Minibinder edits against Immunity protein 22 of an Actinomycetes polymorphic toxin system

Target sequence: MTNTGIFTQSAASVLQDVEEFYFGGALPWYHGSKLTEDGLHVSITLDDPESDDESKTKDYELSAAQIKEAFRKAKQKGYHLCCSAAIESEQLGFGCVQDLDIILQTACYGELVFG

Starting binder, 66 residues: PPYSFRRRGRYYYHYPPVRLPDGRILQLIVVYDEDDDYYYYSAYLFRPGGRAELLGEFRADRPLLQ

Predicted structure:
């Protein structure tokens, strides 16, 4: 369980999976991700949960460890992680749009805010 | 039934993903825009460790799916 899939995935591979996921407008609160110059974090741009202004966003810097912990927390909270079995057996990149959304909101906001 | 929500005048419908034998994921996303009354259909192919590929999209003036 804890020694498979996302939990054995290298930090670089986790961050690459996040940075390479593109939602094509399927998630209106998600505005993109980018690896930081040090290669150790991914910067996530999301809507500001405390603002109704659609132009207001916030940037969140996440390490691979924070993303893995967000997956654990999302499961613990009972959020519906559609493809969590594939994430646990293979890697984060085997998740769908809903899985990554839930993981990123949990990591950035501490809980599901949108959706 | 798809996962659905509304935000900023648009309704989003995320249909259940279909896993292909090679591990890739095919997923249909539909967006209804209240401003123009069109339904926008997009099919995405997600690759393990890679970006989503838009396989196709089109729009309709009526719902084609539940």
């Amino acid at each position: 369980m804890t020694n498979t899939g996302i939990f054995t995935q290298s930090a670089a591979s986790v961050l690459q999976d996040v940075e390479e996921f593109y939602f094509g407008g399927a998630l209106p609160w998600y505005h993109g991700s980018k690896l930081t110059e040090d290669g150790l974090h991914v910067s996530i741009t999301l809507d500001d949960p405390e603002s109704d202004d659609e132009s207001k966003t916030k940037d969140y810097e996440l390490s691979a460890a924070q993303i893995k912990e967000a997956f654990r927390k999302a499961k613990q909270k009972g959020y519906h992680l559609c493809c969590s079995a594939a994430i646990e057996s293979e890697q984060l990149g085997f998740g769908c749009v809903q899985d990554l959304d839930i993981i990123l909101q949990t990591a950035c906001y501490g809980e599901l805010v949108f959706g | 039934p798809p996962y659905s929500f509304r935000r900023r005048g648009r309704y989003y419908y995320h249909y259940p993903p279909v896993r292909l034998p090679d591990g890739r994921i095919l997923q249909l996303i539909v967006v209804y825009d209240e401003d123009d009354d069109y339904y926008y259909y997009s099919a995405y192919l997600f690759r393990p460790g890679g970006r989503a590929e838009l396989l196709g999209e089109f729009r309709a003036d009526r719902p084609l799916l539940q």

The site on Immunity protein 22 consisted largely of loops. On one side, the binder's first two strands and the loop between them met the target's Ala26, Pro28 and Trp29, its C-terminal Phe114 and Gly115, and the acidic Asp47 and Glu54. On the other, later strands and loops lay against the target's Glu20, Cys82 and the stretch from Phe94 to Val97. All structures and outcomes described here were computed, not measured.

Trial 1 made F5Y + R8N in the starting design. Binder Phe5 had rested against target Pro28, Trp29 and Gly115, while binder Arg8 formed a salt bridge with target Asp47 and touched Glu54. Predicted binding was weaker, and the edits were dropped. The variant could not be placed reliably on the target. A hydroxyl added to a nonpolar contact, the loss of a positive charge beside two acids, or both could have been responsible.

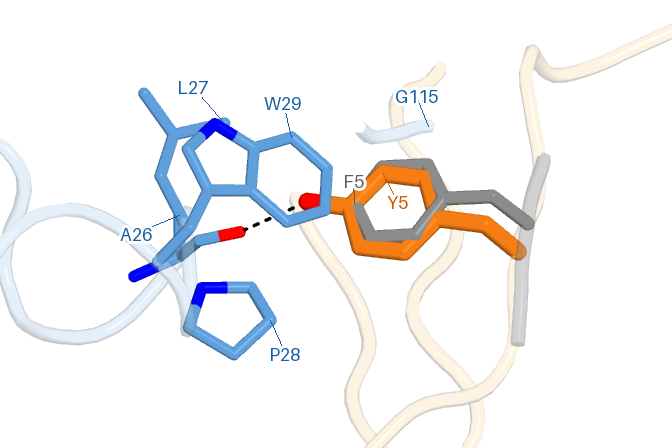
F5Y beside target Pro28, Trp29 and Gly115, with the old side chain in gray, the new one in orange and target residues in blue. Dashes in these pictures mark polar contacts in a single prediction; the text follows the consensus of the predictions, so the two can differ.

Trial 2 tried P17L + F46P. The binder's Pro17 had sat in a loop against target Cys82 and Cys96, and its Phe46, on the fifth strand, against target Val97. This was a poorer predicted binder, so the starting design stayed. Its binding geometry was uncertain. Proline at 46 removed an aromatic ring and a backbone NH, which may have disturbed the strand, while leucine at 17 may have loosened the loop.

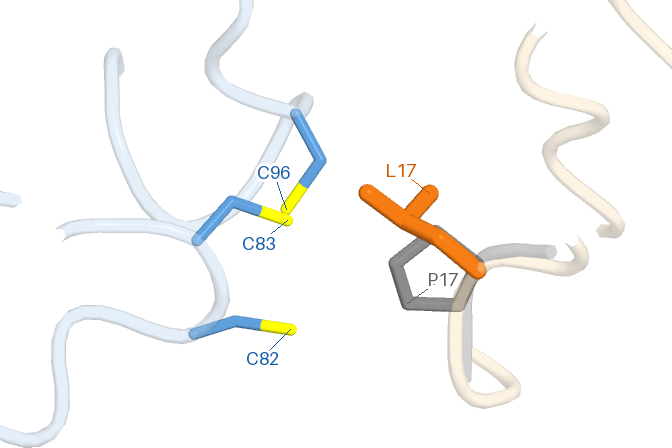
P17L overlaid on the earlier design's pose, near target Cys82, Cys83 and Cys96.

Trial 3 combined V31I + P48L. Binder Val31, on the fourth strand, had no consistent contact with the target, and binder Pro48, in a loop, lay against target Phe94. Predicted affinity rose, and the variant became the best design so far. The new Ile31 grazed target Gly25, and Leu48 kept the contact with target Phe94. Larger nonpolar side chains may have fitted the surface more closely, but the contacts changed too little to explain the gain or assign it to either edit.

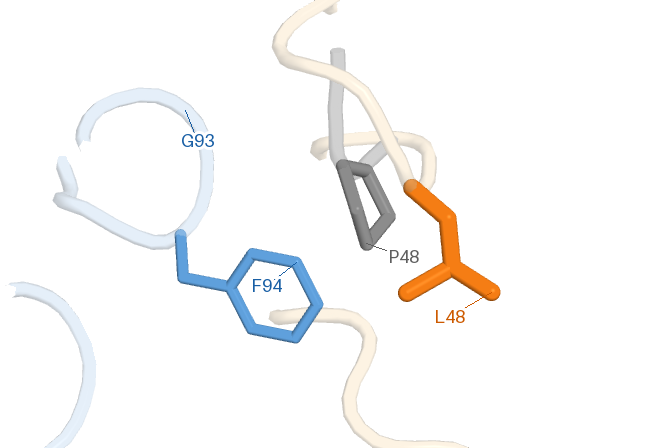
P48L beside target Gly93 and Phe94.

Trial 4 added Q27W + R47T to that design. Binder Gln27 had hydrogen-bonded to the backbone of target Val97, and binder Arg47 just reached target Gly93. The pair was predicted to be highly damaging and was discarded. No dependable complex emerged. The bulky indole may have been unable to fit where glutamine made its hydrogen bond, although the change at 47 could also have contributed.

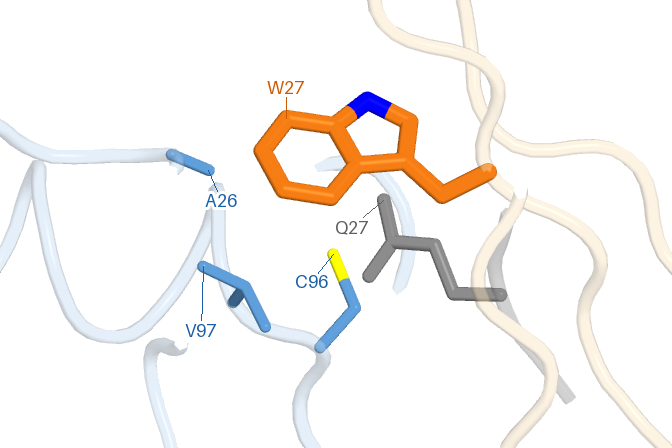
Q27W with target Ala26, Cys96 and Val97.

Trial 5 tested F5Y + R51P. The binder's Phe5 still lay against target Pro28, Trp29 and Gly115, and its Arg51 against target Glu20. Predicted affinity fell sharply relative to the best design so far, and neither edit was kept. The new contacts could not be established. A second setback with tyrosine at 5 hinted that its hydroxyl was unwelcome, but proline at 51 also removed a positive charge near an acid and restricted the loop.

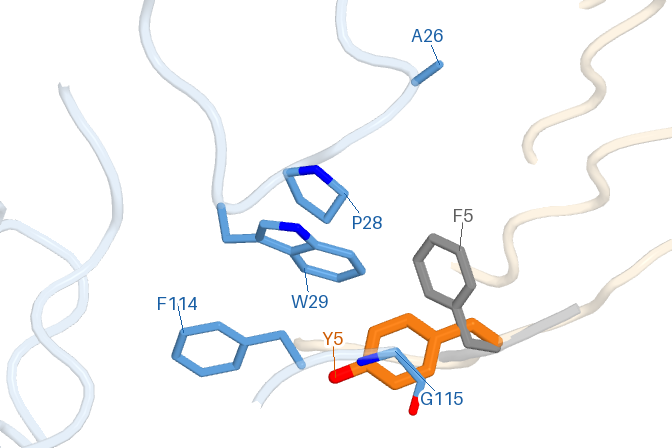
F5Y overlaid on the earlier design's pose, with target Pro28, Trp29, Phe114 and Gly115.

Trial 6 made R7M + P17T. Binder Arg7 had lain along target Pro28, Trp29 and Phe114 and formed a salt bridge with Asp47, while binder Pro17 touched target Cys82 and Cys96. By the model, the variant was much less likely to bind, and it was set aside. Its position on the target was unresolved. Methionine could mimic arginine's nonpolar stem but not its charge, so the missing salt bridge was a plausible cause, as was a more flexible loop at 17.

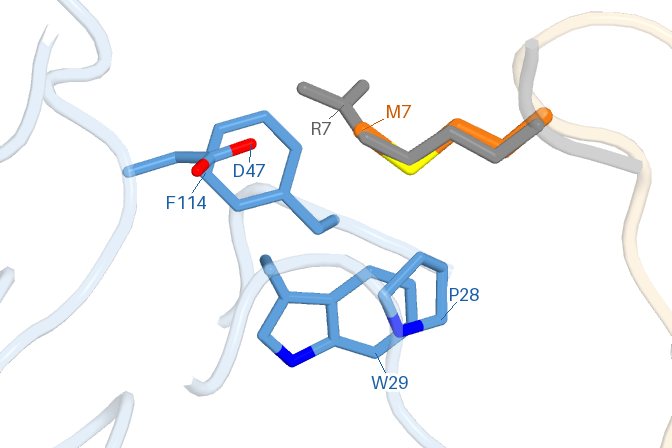
R7M among target Pro28, Trp29, Asp47 and Phe114.

Trial 7 paired R7N + H14K. Binder Arg7 had the same contacts, including the salt bridge to target Asp47, and binder His14 hydrogen-bonded to the backbone of target Ala26. Predicted binding was far weaker, and the best design so far stood. There was no trustworthy pose to inspect. Asparagine, short and neutral, probably replaced neither arginine's reach nor its charge, and a flexible lysine may have held the backbone hydrogen bond less well than histidine.

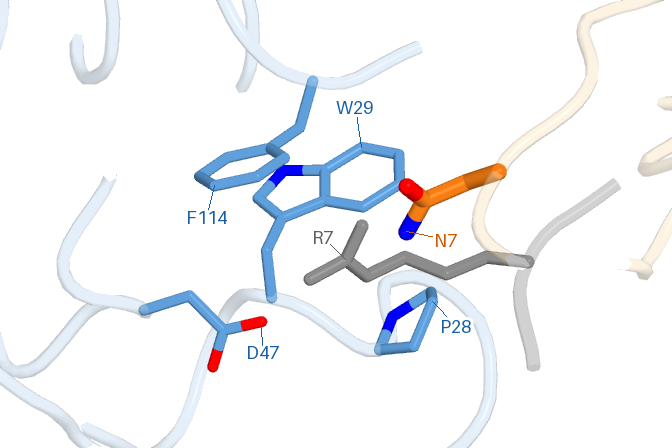
R7N with target Pro28, Trp29, Asp47 and Phe114.

Trial 8 introduced G50R + A52P in the loop after the fifth strand. Both old residues had brushed target Glu20, and binder Ala52 also brushed target Tyr22. The variant was a much better predicted binder and became the best design so far. Its Pro52 sat against target Phe21 and Phe23, whereas Arg50 only grazed target Phe21. Binder His14 gained contact with target Leu27, and binder Arg19 and Arg47 with target Phe94.

The rest of the loop also sat differently. Binder Leu48 now nestled among target Phe23, Gly93, Gly95 and Leu100, and the backbones of binder Leu48 and Gly49 hydrogen-bonded to those of target Gly93 and Asp17, respectively. Proline may have steadied a complementary loop shape while offering its ring to the two aromatics, though neither edit was tested alone.

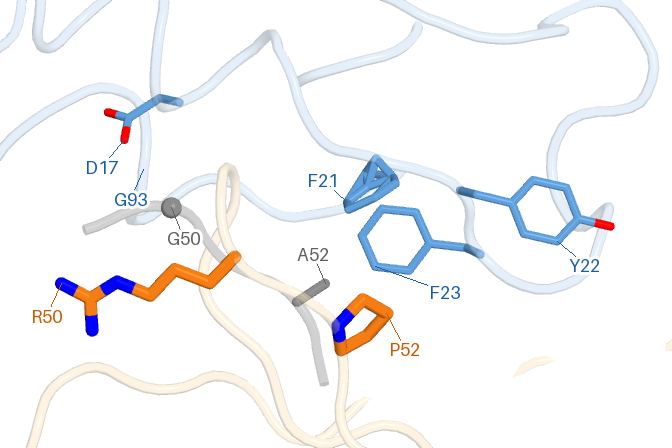
G50R + A52P with target Asp17, Phe21, Tyr22, Phe23 and Gly93.

Trial 9 applied L48P + P52A, restoring two starting residues. Binder Leu48 had occupied the pocket formed by target Phe23, Gly93, Gly95 and Leu100, and binder Pro52 had met target Phe21 and Phe23. Predicted affinity fell steeply, so both reversions were rejected. The binder's Pro48 lay on target Phe94, its Ala52 scarcely reached target Tyr22, and its Arg19 lost a hydrogen bond to the backbone of target Phe94. New contacts from binder Ile25 and Gln27 apparently could not make up for the loop's lost hold around target Phe23.

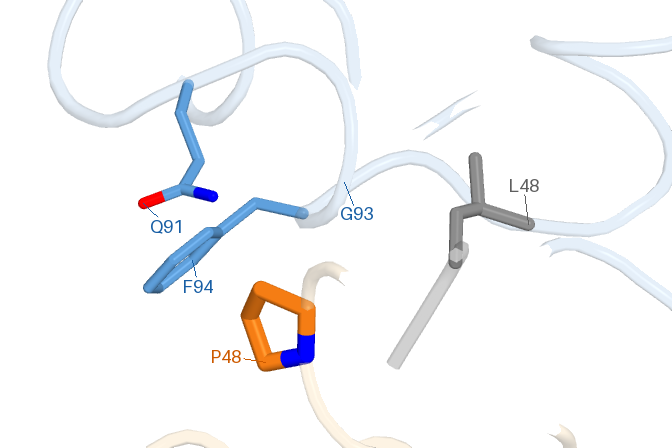
L48P near target Gln91, Gly93 and Phe94, with the old binder overlaid on the new pose.

Trial 10 tried H14Y + L48P. Binder His14 had touched target Ala26 and Leu27 and hydrogen-bonded to the Ala26 backbone, while binder Leu48 filled its pocket and bonded to target Gly93. Predicted binding was weaker, and the pair was not kept. The new Tyr14 preserved its hydrogen bond and touched target Leu27, Val97 and Gln98. Binder Pro48 lay against target Gln91, Gly93 and Phe94 without the backbone bond, plausibly because proline has no NH to donate. The loss was milder than in trial 9, but the effect of tyrosine itself remained unknown.

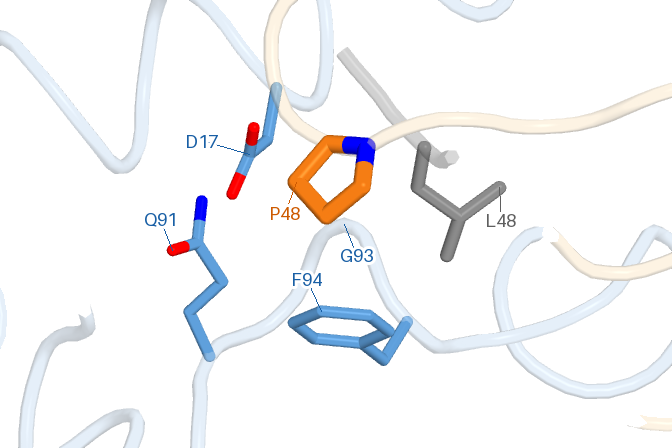
L48P near target Asp17, Gln91, Gly93 and Phe94, with the old binder overlaid on the new pose.

Trial 11 replaced two loop arginines through R47H + R50V. Binder Arg47 had leaned on target Phe94, and binder Arg50 lightly touched target Phe21. The result was a far poorer predicted binder and was dropped. Its His47 made no lasting contact, and Val50 only skimmed target Glu20. Binder Tyr44 gained a hydrogen bond to the backbone of target Gly24, but binder Leu48 lost its bond to target Gly93, and binder Arg19 its packing against target Phe94. One or both of the replaced arginines may therefore have helped to position the loop.

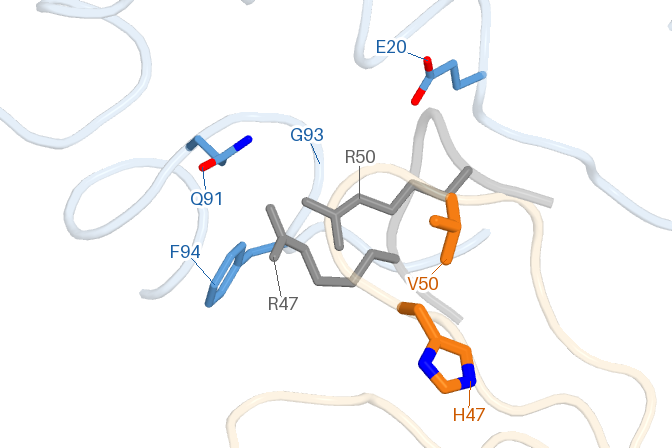
R47H + R50V with target Glu20, Gln91, Gly93 and Phe94.

Trial 12 enlarged two strand residues with I29F + F46W. Binder Ile29 had touched target Ala26, and binder Phe46 had fitted against target Phe23, Cys96 and Val97. The edits were predicted to be very damaging and were not carried forward. The model gave no clear placement. Either larger ring could have crowded a region where the sheet already lay close to the target.

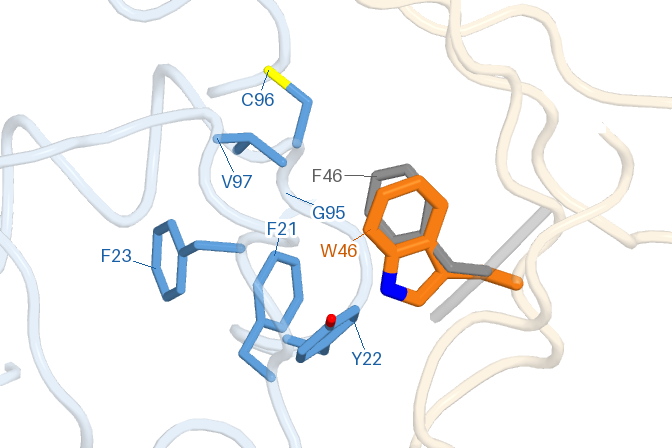
F46W among target Phe21, Phe23, Cys96 and Val97.

Trial 13 made L48Y + G49T. Binder Leu48 had sat in the pocket by target Phe23 and Leu100, and the two old residues made the backbone hydrogen bonds to target Gly93 and Asp17. Predicted affinity fell greatly, leaving the best design so far unchanged. The new Tyr48 touched target Met1, Gln91 and Phe94 and hydrogen-bonded to Gln91, while binder Thr49 made only glancing contacts. Both backbone bonds were gone. Tyrosine may have been too large for the pocket, and threonine may have resisted a turn that glycine allowed.

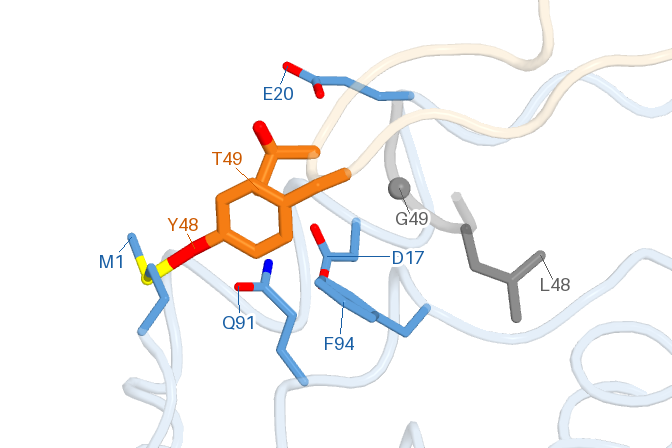
L48Y + G49T near target Met1, Asp17, Gln91 and Phe94, with the old binder overlaid on the new pose.

Trial 14 tested R19Q + L48P. Binder Arg19 had lain against target Phe94 and hydrogen-bonded to its backbone, next to the bond between binder Leu48 and target Gly93. By the model, this variant was far less likely to bind, and it was discarded. Its Gln19 had no stable contact, and Pro48 again lay outside the pocket, against target Gln91, Gly93 and Phe94. Binder Ile25 and Phe46 both lost target Cys96. New hydrogen bonds from the loop to target Asp17 and Glu20 seemingly did not offset these losses.

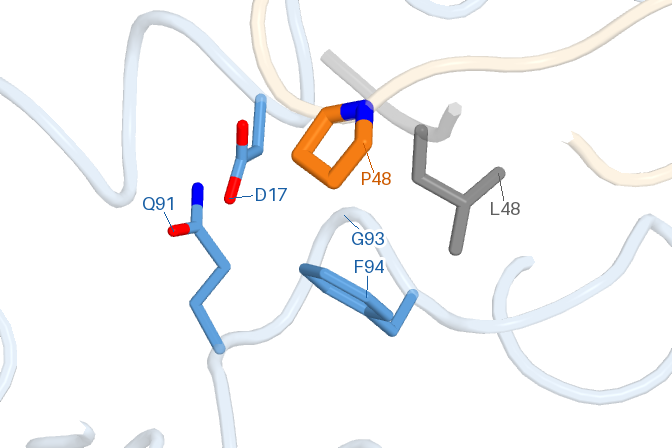
L48P beside target Asp17, Gln91, Gly93 and Phe94, with the old binder superposed on the new pose.

Trial 15 combined F5Y + L48P, one edit on each side of the site. Binder Phe5 had contacted target Pro28, Trp29 and Gly115, and binder Leu48 the pocket around target Phe23. Predicted binding was much weaker, and neither edit was retained. No reliable arrangement was found. Each edit had appeared in earlier setbacks, so both sides may have suffered, but their shares could not be separated.

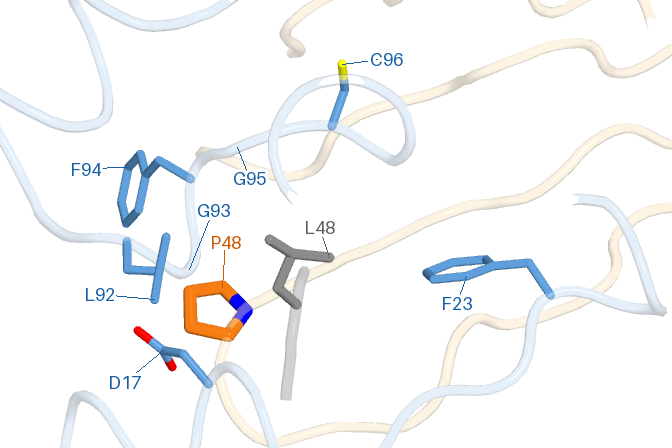
L48P overlaid on the earlier design's pose, with target Phe23, Gly93, Phe94 and Gly95.

Trial 16 tried R7I + R51W. Binder Arg7 had paired with target Asp47 and lain across Pro28, Trp29 and Phe114, whereas binder Arg51 only brushed target Phe21. Predicted affinity dropped a long way, and the edits were left out. The new contacts were uncertain. Like methionine and asparagine, isoleucine at 7 could not form the salt bridge, which suggested a shared cause, although a second edit was present each time.

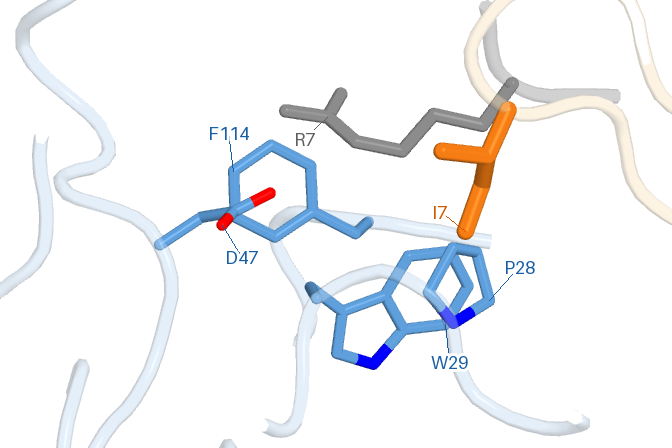
R7I overlaid on the earlier design's pose, with target Pro28, Trp29, Asp47 and Phe114.

Trial 17 made Q27V + L48H. Binder Gln27 had only light contact with target Cys96 and Val97 in this design, and binder Leu48 lay among target Phe23, Gly93, Gly95 and Leu100. The variant was a much poorer predicted binder and was rejected. It could not be positioned with confidence. A flat, polar histidine probably suited the pocket less well than leucine, though valine at 27 may have added to the loss.

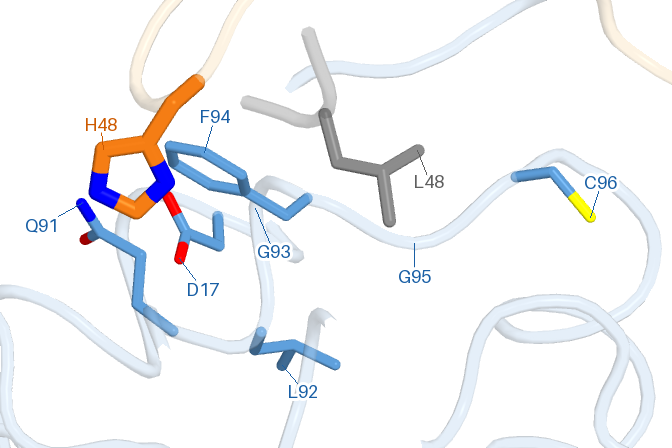
L48H overlaid on the earlier design's pose, with target Asp17, Gly93, Phe94 and Gly95.

The best design overall came from trial 8 and carried V31I + P48L + G50R + A52P. It was a far better predicted binder than the start, and its interface was modelled with confidence.

Final sequence: PPYSFRRRGRYYYHYPPVRLPDGRILQLIVIYDEDDDYYYYSAYLFRLGRRPELLGEFRADRPLLQ

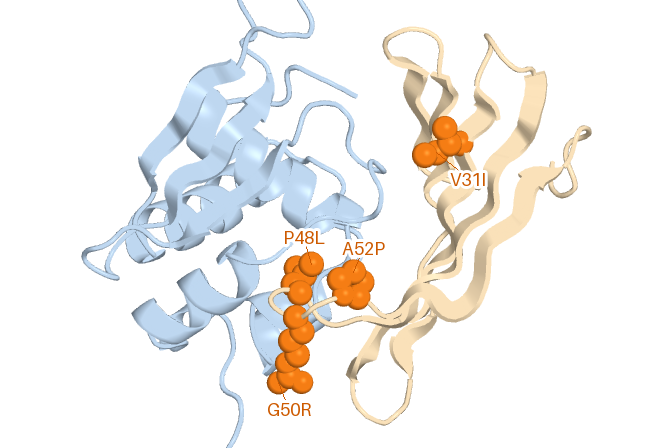
The whole final complex, with the target in pale blue, the binder in pale orange and the side chains that differ from the start as orange spheres.

Against this target, the predictions favored a binder loop fitted closely around target Phe21, Phe23 and Gly93 to Gly95. That meant an aliphatic leucine at binder position 48, glycine at 49 and proline at 52, with backbone hydrogen bonds to target Gly93 and Asp17. Binder arginines at 19 and 47 lay against target Phe94, and binder Pro17, Ile25 and Phe46 supplied nonpolar contact around target Cys96. On the other side, the predictions favored phenylalanine at binder position 5 against target Pro28 and Trp29, long positive side chains at 7 and 8 for target Asp47, and a side chain at 14 able to hydrogen-bond to the backbone of target Ala26.

The predictions disfavored variants with proline, tyrosine or histidine at binder position 48, tyrosine at 5, neutral residues at 7 or 8, larger rings at 29 and 46, or replacements for Pro17, Gln27 or the arginines near target Phe94. Because edits always came in pairs, these cautions were best supported where the pattern recurred with different partners, as at binder positions 5, 7 and 48.